# Substitutions in a nanobody against a HicB-like antitoxin

The target is a HicB-like antitoxin of toxin-antitoxin system domain-containing protein from the Terrabacteria group.

Target sequence: MRRFAVVLTPDLQDGGYVVTVPSLPGCVTEGDTVEEALANAKDAIALYLQYLNDKGEVPPLDPQSIVATVEVD

Starting nanobody (VHH), numbered sequentially along the chain: QVQLVESGGGLVQPGGSLRLSCAASGFTSSSMQVNWYRQVPGQGLEWVTSILSRGRTLYADSVKGRFTVSRDNPKSTVSLQMNSLKPEDTGVYYCMAMDRYSPSDFHWGQGTQVTVSS

The predicted pose of the binder on its target:
């Protein structure tokens, strides 16, 4: 089992969420609810990894990512 | 069935421009997300840009300010305007489309060659 951190950003213009995957550049999807966005992200990641494999790319290692926030002035 | 056809590739001098197209059929254009990737000879696949179903665009840092992605939903096409081209932009450009409501159902084009060389 591999784990990937995802970032859900509310789309204030159109509603719903945009999902990005920090360790997989260009692995982006969207959903109308958090639940839908997470389900779509799971599918998008699986397809992204399959695409990399089909093109002969070495998939990224499972980075064991940590998501945190920091304050800046 | 869903089909994607890339076009618009070619040979151009550094500083030149090309406009790539990704024409989709069998896909609902209002729910379509399109990603552009490029494969540089001898290197891996690189994400270039995305245009989401609602029109939001995302760009790799290496192409920001030079490339513009847009969509024409009535024609079911996505265009990639590439300006200020560099030799480093040389590669095979692929579009990939996925449905916002069924993202596990995704499709790739065959690719179009872009060569930037003097």

All structures and binding outcomes here come from computational prediction, not from measurement.

## 1. Leu58Tyr

Leu58Tyr, in the nanobody's CDR2, leaves the modelled interaction about the same. Leucine rests against Val28 on a target strand, and the larger tyrosine keeps that contact while also reaching the target's Val18. Either side chain seems able to cover this small hydrophobic patch. The starting design remains the reference, against which the next substitution is made and compared.

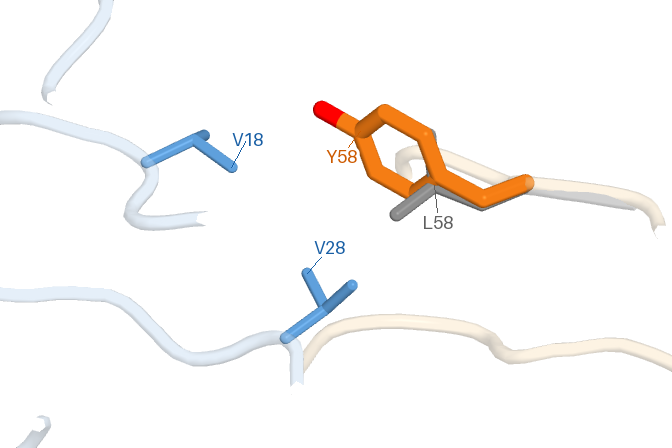
Leu58Tyr beside target Val18 and Val28, with the old side chain in gray, the new one in orange and target residues in blue. Here and below, any dashes link polar atoms that lie close in one sampled model; some don't hold up in repeat predictions, and the text doesn't count them.

## 2. Arg56Ser

With Arg56Ser in CDR2, the modelled interaction hardly changes. Arginine forms a salt bridge with the target's Asp11 and lies against its Val18, whereas serine only hydrogen-bonds to Asp11. Nanobody Leu52 and Pro103 also lose touch with target Val28 and Asn40, respectively. The salt bridge appears dispensable here, perhaps because a hydrogen bond partly replaces it. The reference stays.

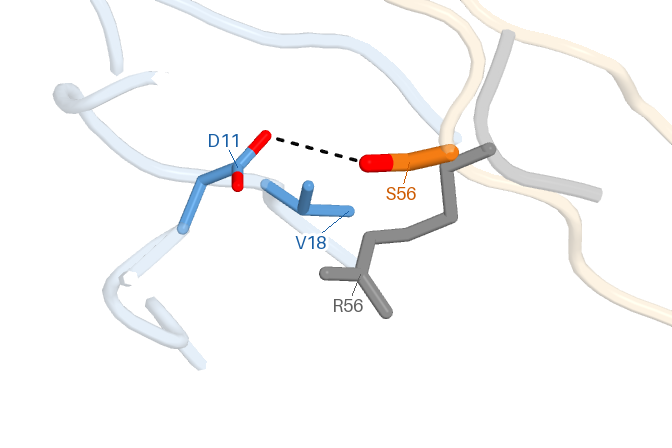
Arg56Ser with target Asp11 and Val18.

## 3. Ser53Thr and Arg54Lys

Ser53Thr and Arg54Lys, neighbors in CDR2, together make no real difference to the modelled interaction. Threonine preserves serine's hydrogen bonds to the target's Glu30. Lysine retains the salt bridge to target Asp32 but gives up arginine's contacts with Asp14 and Gly15. Elsewhere, nanobody Arg100 gains a salt bridge to target Glu36, and Pro103 leaves target Asn40. Both substitutions conserve the original chemistry, which may explain the even result. Neither is kept.

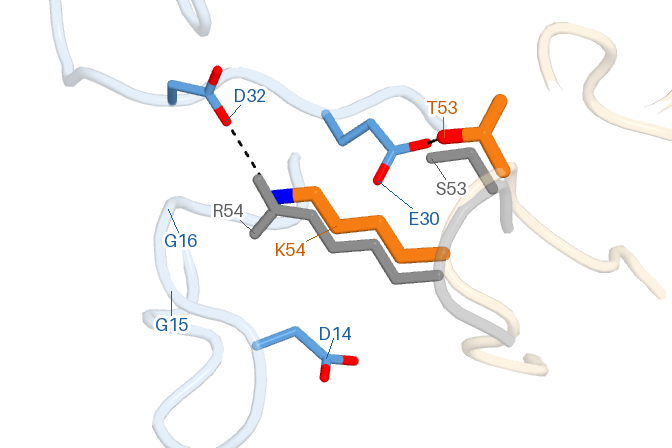
Ser53Thr and Arg54Lys with target Asp14, Gly15, Glu30 and Asp32.

## 4. Arg54Lys and Phe106Met

Combining Arg54Lys in CDR2 with Phe106Met in CDR3 makes the modelled interaction stronger. This time lysine reproduces arginine's contacts with target Asp14, Gly15 and Asp32. Phenylalanine touches Leu47 on the target helix, while methionine reaches both Leu47 and Tyr48. The nanobody's Arg56 loses its salt bridge to target Asp11.

A flexible hydrophobic chain may fit the helix better than a rigid ring, but neither substitution is tested alone, so the credit cannot be divided. Both enter the new reference.

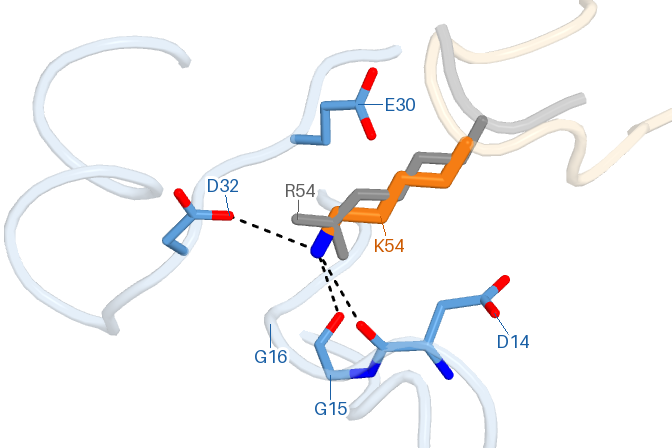
Arg54Lys with target Asp14, Gly15, Glu30 and Asp32.

## 5. Ser31Arg

The modelled interaction holds level with Ser31Arg in CDR1. Neither side chain makes a lasting contact with the target, so the added positive charge finds no partner. Nanobody Arg56 regains its salt bridge to target Asp11 and Arg100 meets target Gly31, with no net benefit. The substitution is not carried forward.

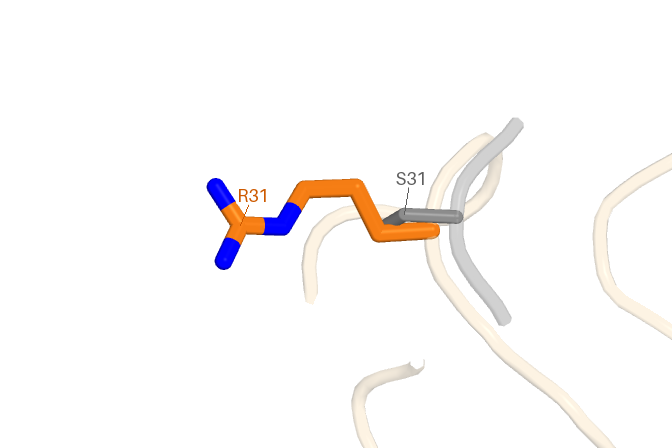
Ser31Arg, with no target residue near enough to draw.

## 6. Thr28Ile and Asp105Ser

Thr28Ile in CDR1 and Asp105Ser in CDR3 leave the modelled interaction much as it is. Nanobody position 28 stays clear of the target with either residue, and serine loses only aspartate's glancing contact with target Leu47. Nanobody Arg56 pairs with target Asp11, and Met98 settles against target Ala44. Both substituted positions seem peripheral, and the reference is unchanged.

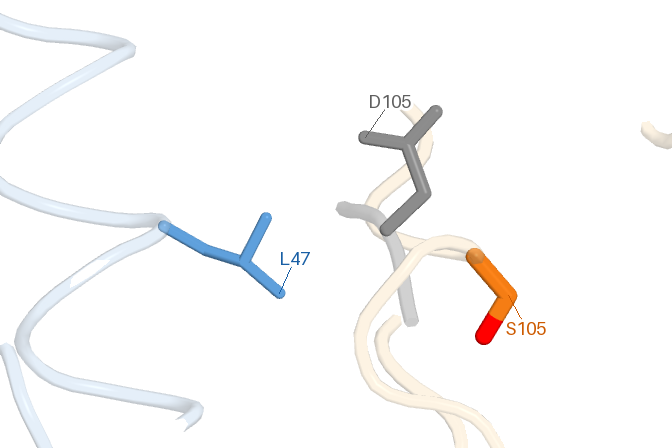
Asp105Ser near target Leu47.

## 7. Arg56His and Leu58Asn

The modelled interaction gets weaker when CDR2 carries Arg56His and Leu58Asn. Histidine keeps the contact with target Val18 and adds a hydrogen bond to Asp11. Asparagine only grazes target Thr20 and Val28, where leucine sits against Val28. The nanobody's framework Tyr37 also loses a hydrogen bond to the backbone of target Gly26.

A polar amide is a poor partner for valine, making Asn58 a plausible cause, although the pair cannot be separated. Both are dropped.

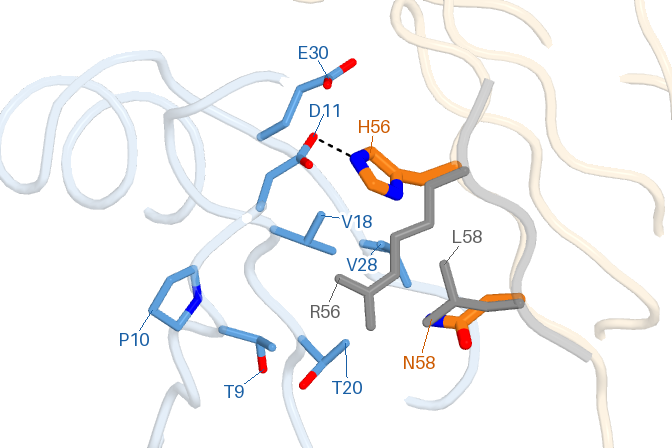
Arg56His and Leu58Asn with target Asp11, Val18, Thr20 and Val28.

## 8. Ser53Asn and Ser104Met

Ser53Asn in CDR2 with Ser104Met in CDR3 weakens the modelled interaction. Asparagine keeps the main-chain hydrogen bond to target Glu30 but lacks the one from serine's side chain. At nanobody position 104, a faint contact with target Leu47 gives way to methionine lying against Asp43, an unpromising match of nonpolar and charged groups.

Nanobody Tyr37 loses target Gly26 and Tyr48, while Gln33 and Met106 gain packing with target Val28 and Tyr51, respectively. These shifts do not single out a cause, and the reference stands.

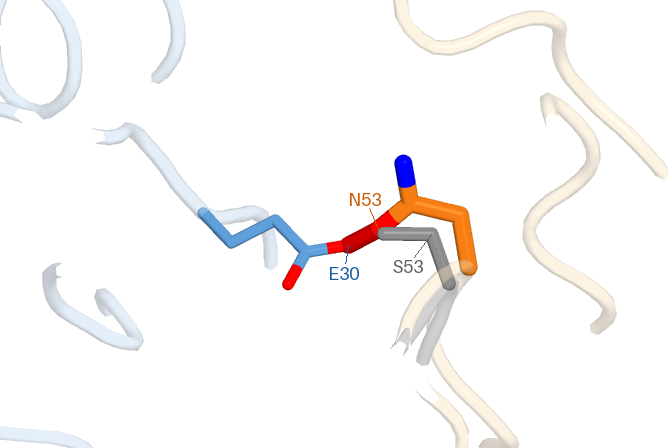
Ser53Asn with target Glu30.

## 9. Met98Leu and Arg100Thr

With Met98Leu and Arg100Thr in CDR3, the modelled interaction grows stronger. Nanobody position 98 trades a light touch on target Val28 for one on Leu47. Threonine gives up arginine's salt bridge to target Asp32 and merely brushes Thr29, Glu30 and Asn40.

The gains appear elsewhere: nanobody Tyr101 now lies against target Glu36 and Asn40, and Arg56 recovers its salt bridge to target Asp11, though Lys54 loses packing with target Asp14. Removing the long arginine may let CDR3 settle more favorably, but the result belongs to the pair. This design becomes the reference.

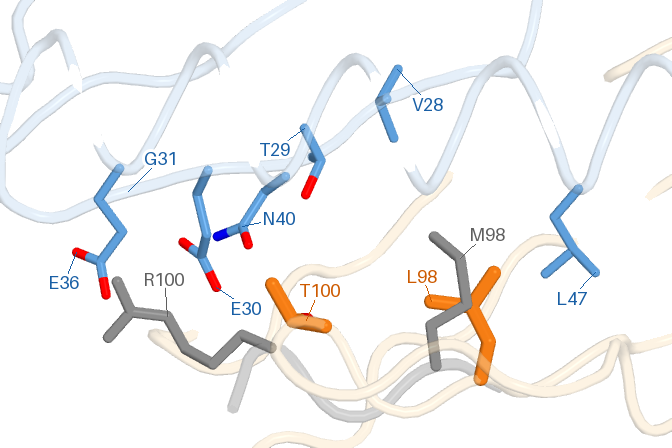
Met98Leu and Arg100Thr with target Val28, Thr29, Glu30, Glu36, Asn40 and Leu47.

## 10. Ser50Arg and Asp105Leu

Ser50Arg in CDR2 and Asp105Leu in CDR3 make the modelled interaction far weaker. The variant has no reliable predicted placement, so its contacts cannot be read. In the reference, serine skims target Gly26 and Val28, and aspartate skims target Leu47. Arginine may be too bulky for the space beside the target strand. Losing Asp105 is tolerated in step 6, though that does not clear leucine. Neither substitution is kept.

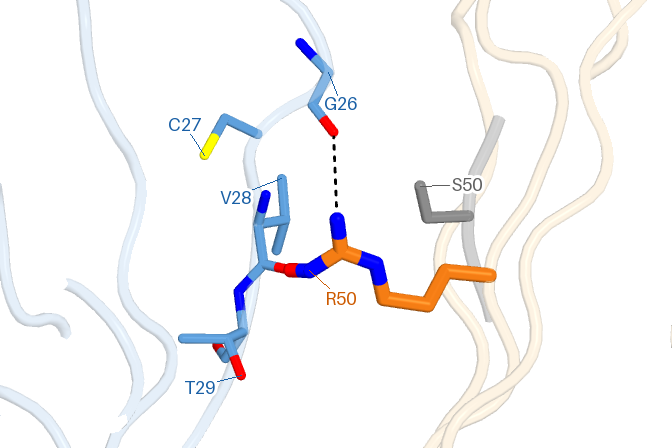
Ser50Arg with target Gly26, Cys27, Val28 and Thr29.

## 11. Ser53Arg and Tyr101Ser

Pairing Ser53Arg in CDR2 with Tyr101Ser in CDR3 gives a weaker modelled interaction. Arginine keeps the main-chain hydrogen bond to target Glu30 and lies alongside it, but forms no salt bridge despite the opposite charge. Serine loses tyrosine's contacts with target Glu36 and Asn40. Nanobody Leu58 shifts from target Val18 to Val28, and Met106 leaves target Tyr51. The missing ring could account for the decline, though arginine may contribute. The reference is retained.

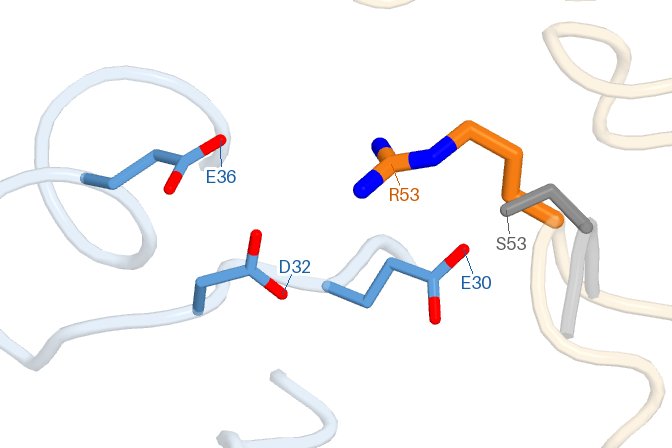
Ser53Arg with target Glu30, Asp32 and Glu36.

## 12. Tyr101Gly

On its own, Tyr101Gly in CDR3 makes the modelled interaction weaker. Glycine has no side chain to lay against target Glu36 and Asn40, and a new contact between nanobody Leu58 and target Val28 does not compensate. This isolates a contribution from the tyrosine, probably through its broad ring, and suggests that its loss also matters in step 11. Tyr101 stays.

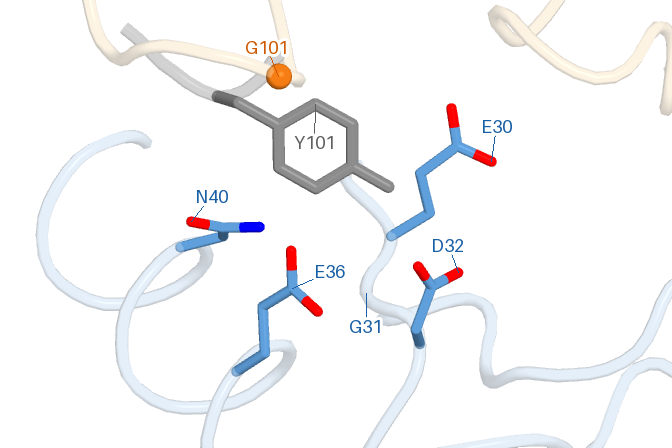
Tyr101Gly with target Glu30, Asp32, Glu36 and Asn40.

## 13. Ser53Pro

Ser53Pro in CDR2 strengthens the modelled interaction. Proline has neither a hydroxyl nor a backbone NH, so serine's hydrogen bonds to target Glu30 vanish, leaving only a slight touch. However, nanobody Leu52 and Thr100 now sit against target Thr29, and Leu98 closes onto target Leu47. Nanobody Tyr101 moves off target Glu36 and Asn40.

Proline restricts the backbone and may hold CDR2 in a shape that seats the surrounding residues better. The gain belongs to this single substitution, which joins the reference.

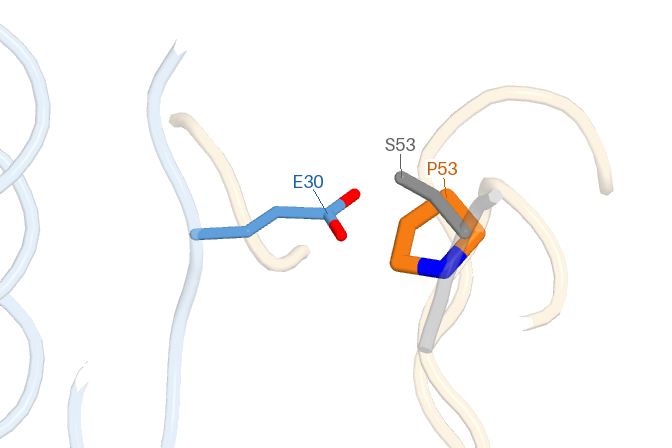
Ser53Pro beside target Glu30.

## 14. Gln33Asp and Pro103Leu

The modelled interaction becomes much weaker with Gln33Asp in CDR1 and Pro103Leu in CDR3. No dependable binding arrangement emerges. In the reference, glutamine hydrogen-bonds to the backbone of target Val28, and proline rests on Asp43 and Leu47 of the target helix. Aspartate is shorter and brings negative charge toward an acidic surface, while leucine removes a constraint on the loop. Either could be responsible, and both are discarded.

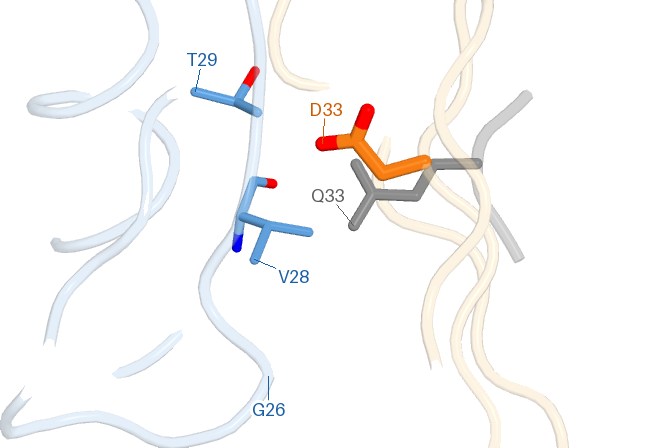
Gln33Asp with target Gly26, Val28 and Thr29.

## 15. Tyr101Val

Tyr101Val in CDR3 yields a weaker modelled interaction. In the current reference, tyrosine lies against target Glu30 and hydrogen-bonds to it, whereas valine makes no persistent contact. Nanobody Thr100 also loses target Thr29, and Pro103 loses target Asp43 and Leu47. Together with the serine and glycine variants, this suggests that the position needs tyrosine's reach, and that a small hydrophobic group is not enough. The reference keeps Tyr101.

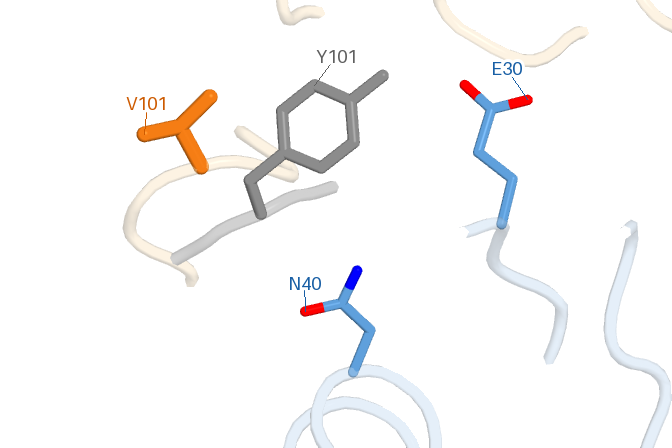
Tyr101Val with target Glu30 and Asn40.

## 16. Lys54Asn and Met106Val

Lys54Asn in CDR2 together with Met106Val in CDR3 leaves the modelled interaction far weaker, with no trustworthy pose to inspect. In the reference, lysine lies along target Glu30 and forms a salt bridge with Asp32, while methionine spans target Leu47, Tyr48 and Tyr51. Neutral asparagine cannot supply the charge, and short, branched valine probably cannot cover the helix patch. Their separate costs are unknown, and neither is adopted.

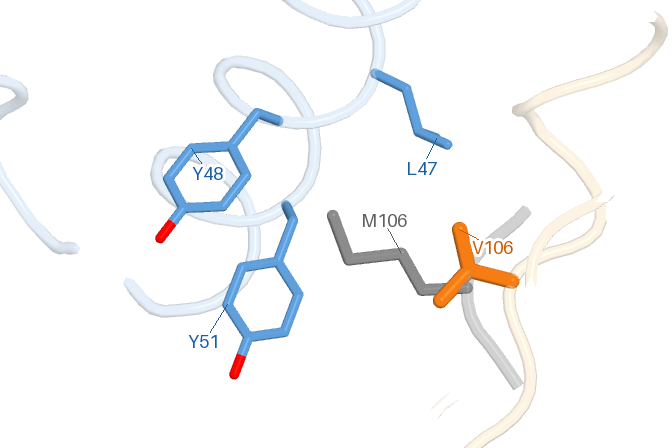
Met106Val with target Leu47, Tyr48 and Tyr51, the variant overlaid on the earlier design's pose.

## 17. Pro53His and Pro103Asn

With Pro53His in CDR2 and Pro103Asn in CDR3, the modelled interaction weakens sharply. Histidine restores a main-chain hydrogen bond to target Glu30, but asparagine loses proline's contacts with target Asp43 and Leu47. Nanobody Leu52 leaves target Thr29, and Arg56 loses its hydrogen bond to target Gly15 and its salt bridge to Glu30. Removing both prolines may loosen both loops, at a cost the restored bond does not repay. The reference is unchanged.

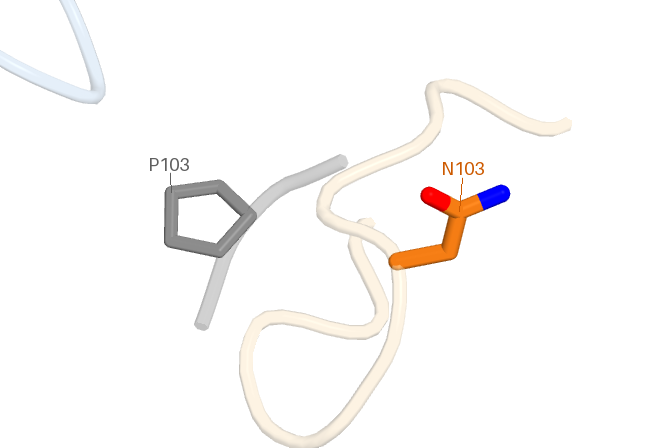
Pro103Asn, with the old binder overlaid on the new pose and no target residue near enough to draw.

## 18. Pro103Gly

Pro103Gly alone, in CDR3, makes the modelled interaction far weaker. The contacts with target Asp43 and Leu47 disappear, and the effect spreads along the loop: nanobody Thr100 leaves target Thr29, and Tyr101 no longer lies against target Glu30. Proline probably both covers the helix and shapes CDR3. Its loss may therefore also explain much of steps 14 and 17. Pro103 is retained.

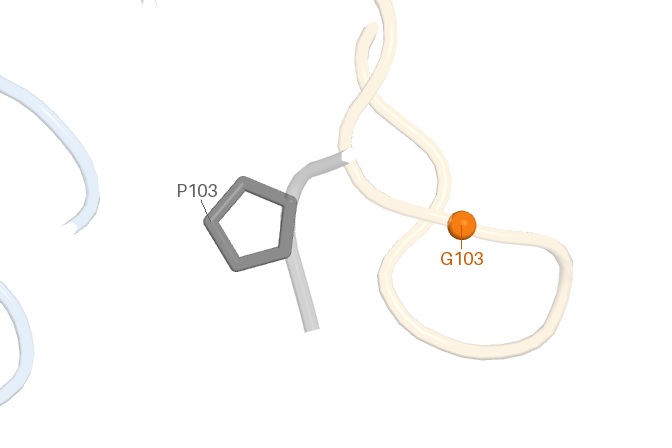
Pro103Gly, with the old binder overlaid on the new pose and no target residue close enough to show.

## 19. Pro53Val and Leu58Phe

Pro53Val and Leu58Phe, both in CDR2, produce a much weaker modelled interaction. Valine, like proline, only brushes target Glu30. Phenylalanine keeps target Val18 but exchanges Val28 for Thr20. Nanobody Leu52 loses target Thr29, and Tyr101 loses its hydrogen bond to target Glu30.

An aromatic ring at nanobody position 58 is tolerated in step 1, so suspicion falls on the loss of proline's constraint. That test uses an earlier reference, however, and phenylalanine may share the cost. Neither substitution is kept.

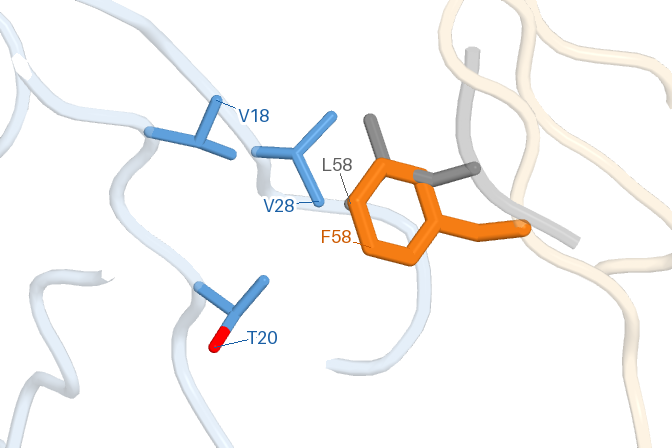
Leu58Phe with target Val18, Thr20 and Val28.

## The final design

The best design is the reference from step 13, carrying Ser53Pro, Arg54Lys, Met98Leu, Arg100Thr and Phe106Met. Its modelled interaction is far stronger than the starting nanobody's, and its interface is predicted with moderate confidence.

Final sequence: QVQLVESGGGLVQPGGSLRLSCAASGFTSSSMQVNWYRQVPGQGLEWVTSILPKGRTLYADSVKGRFTVSRDNPKSTVSLQMNSLKPEDTGVYYCMALDTYSPSDMHWGQGTQVTVSS

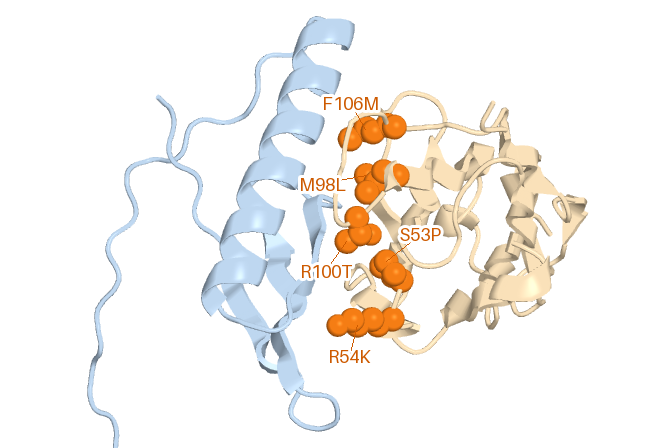
The final complex, with the target in pale blue, the nanobody in pale orange and side chains that differ from the start as orange spheres.

## What the target wants from a binder

On the target helix, the predictions favor hydrophobic cover for Leu47, Tyr48 and Tyr51, supplied by nanobody Leu98, Pro103, Met106 and framework Trp108. Pro103 has the clearest individual support, while the evidence for Leu98 and Met106 comes from paired substitutions.

Along the target strands, they favor nonpolar side chains at nanobody positions 52 and 58 around target Val18, a rigid proline at 53, and a tyrosine at 101 long enough to reach target Glu30. Nanobody Gln33 and Asn35 hydrogen-bond to the target backbone at Val28 and Gly26, and Trp47 covers target Pro25 and Gly26, though none of these is tested alone.

Positive charge appears useful only in particular places. Nanobody Lys54 pairs with target Asp32, and Arg56 with target Asp11 and Glu30, yet serine is tolerated at 56 in the starting design, and the best design has threonine in place of Arg100.

The predictions argue against replacing either loop proline or shrinking Tyr101. Less certainly, because these substitutions come in pairs, they also disfavor aspartate at nanobody position 33, arginine at 50, asparagine at 54 or 58, and valine at 106.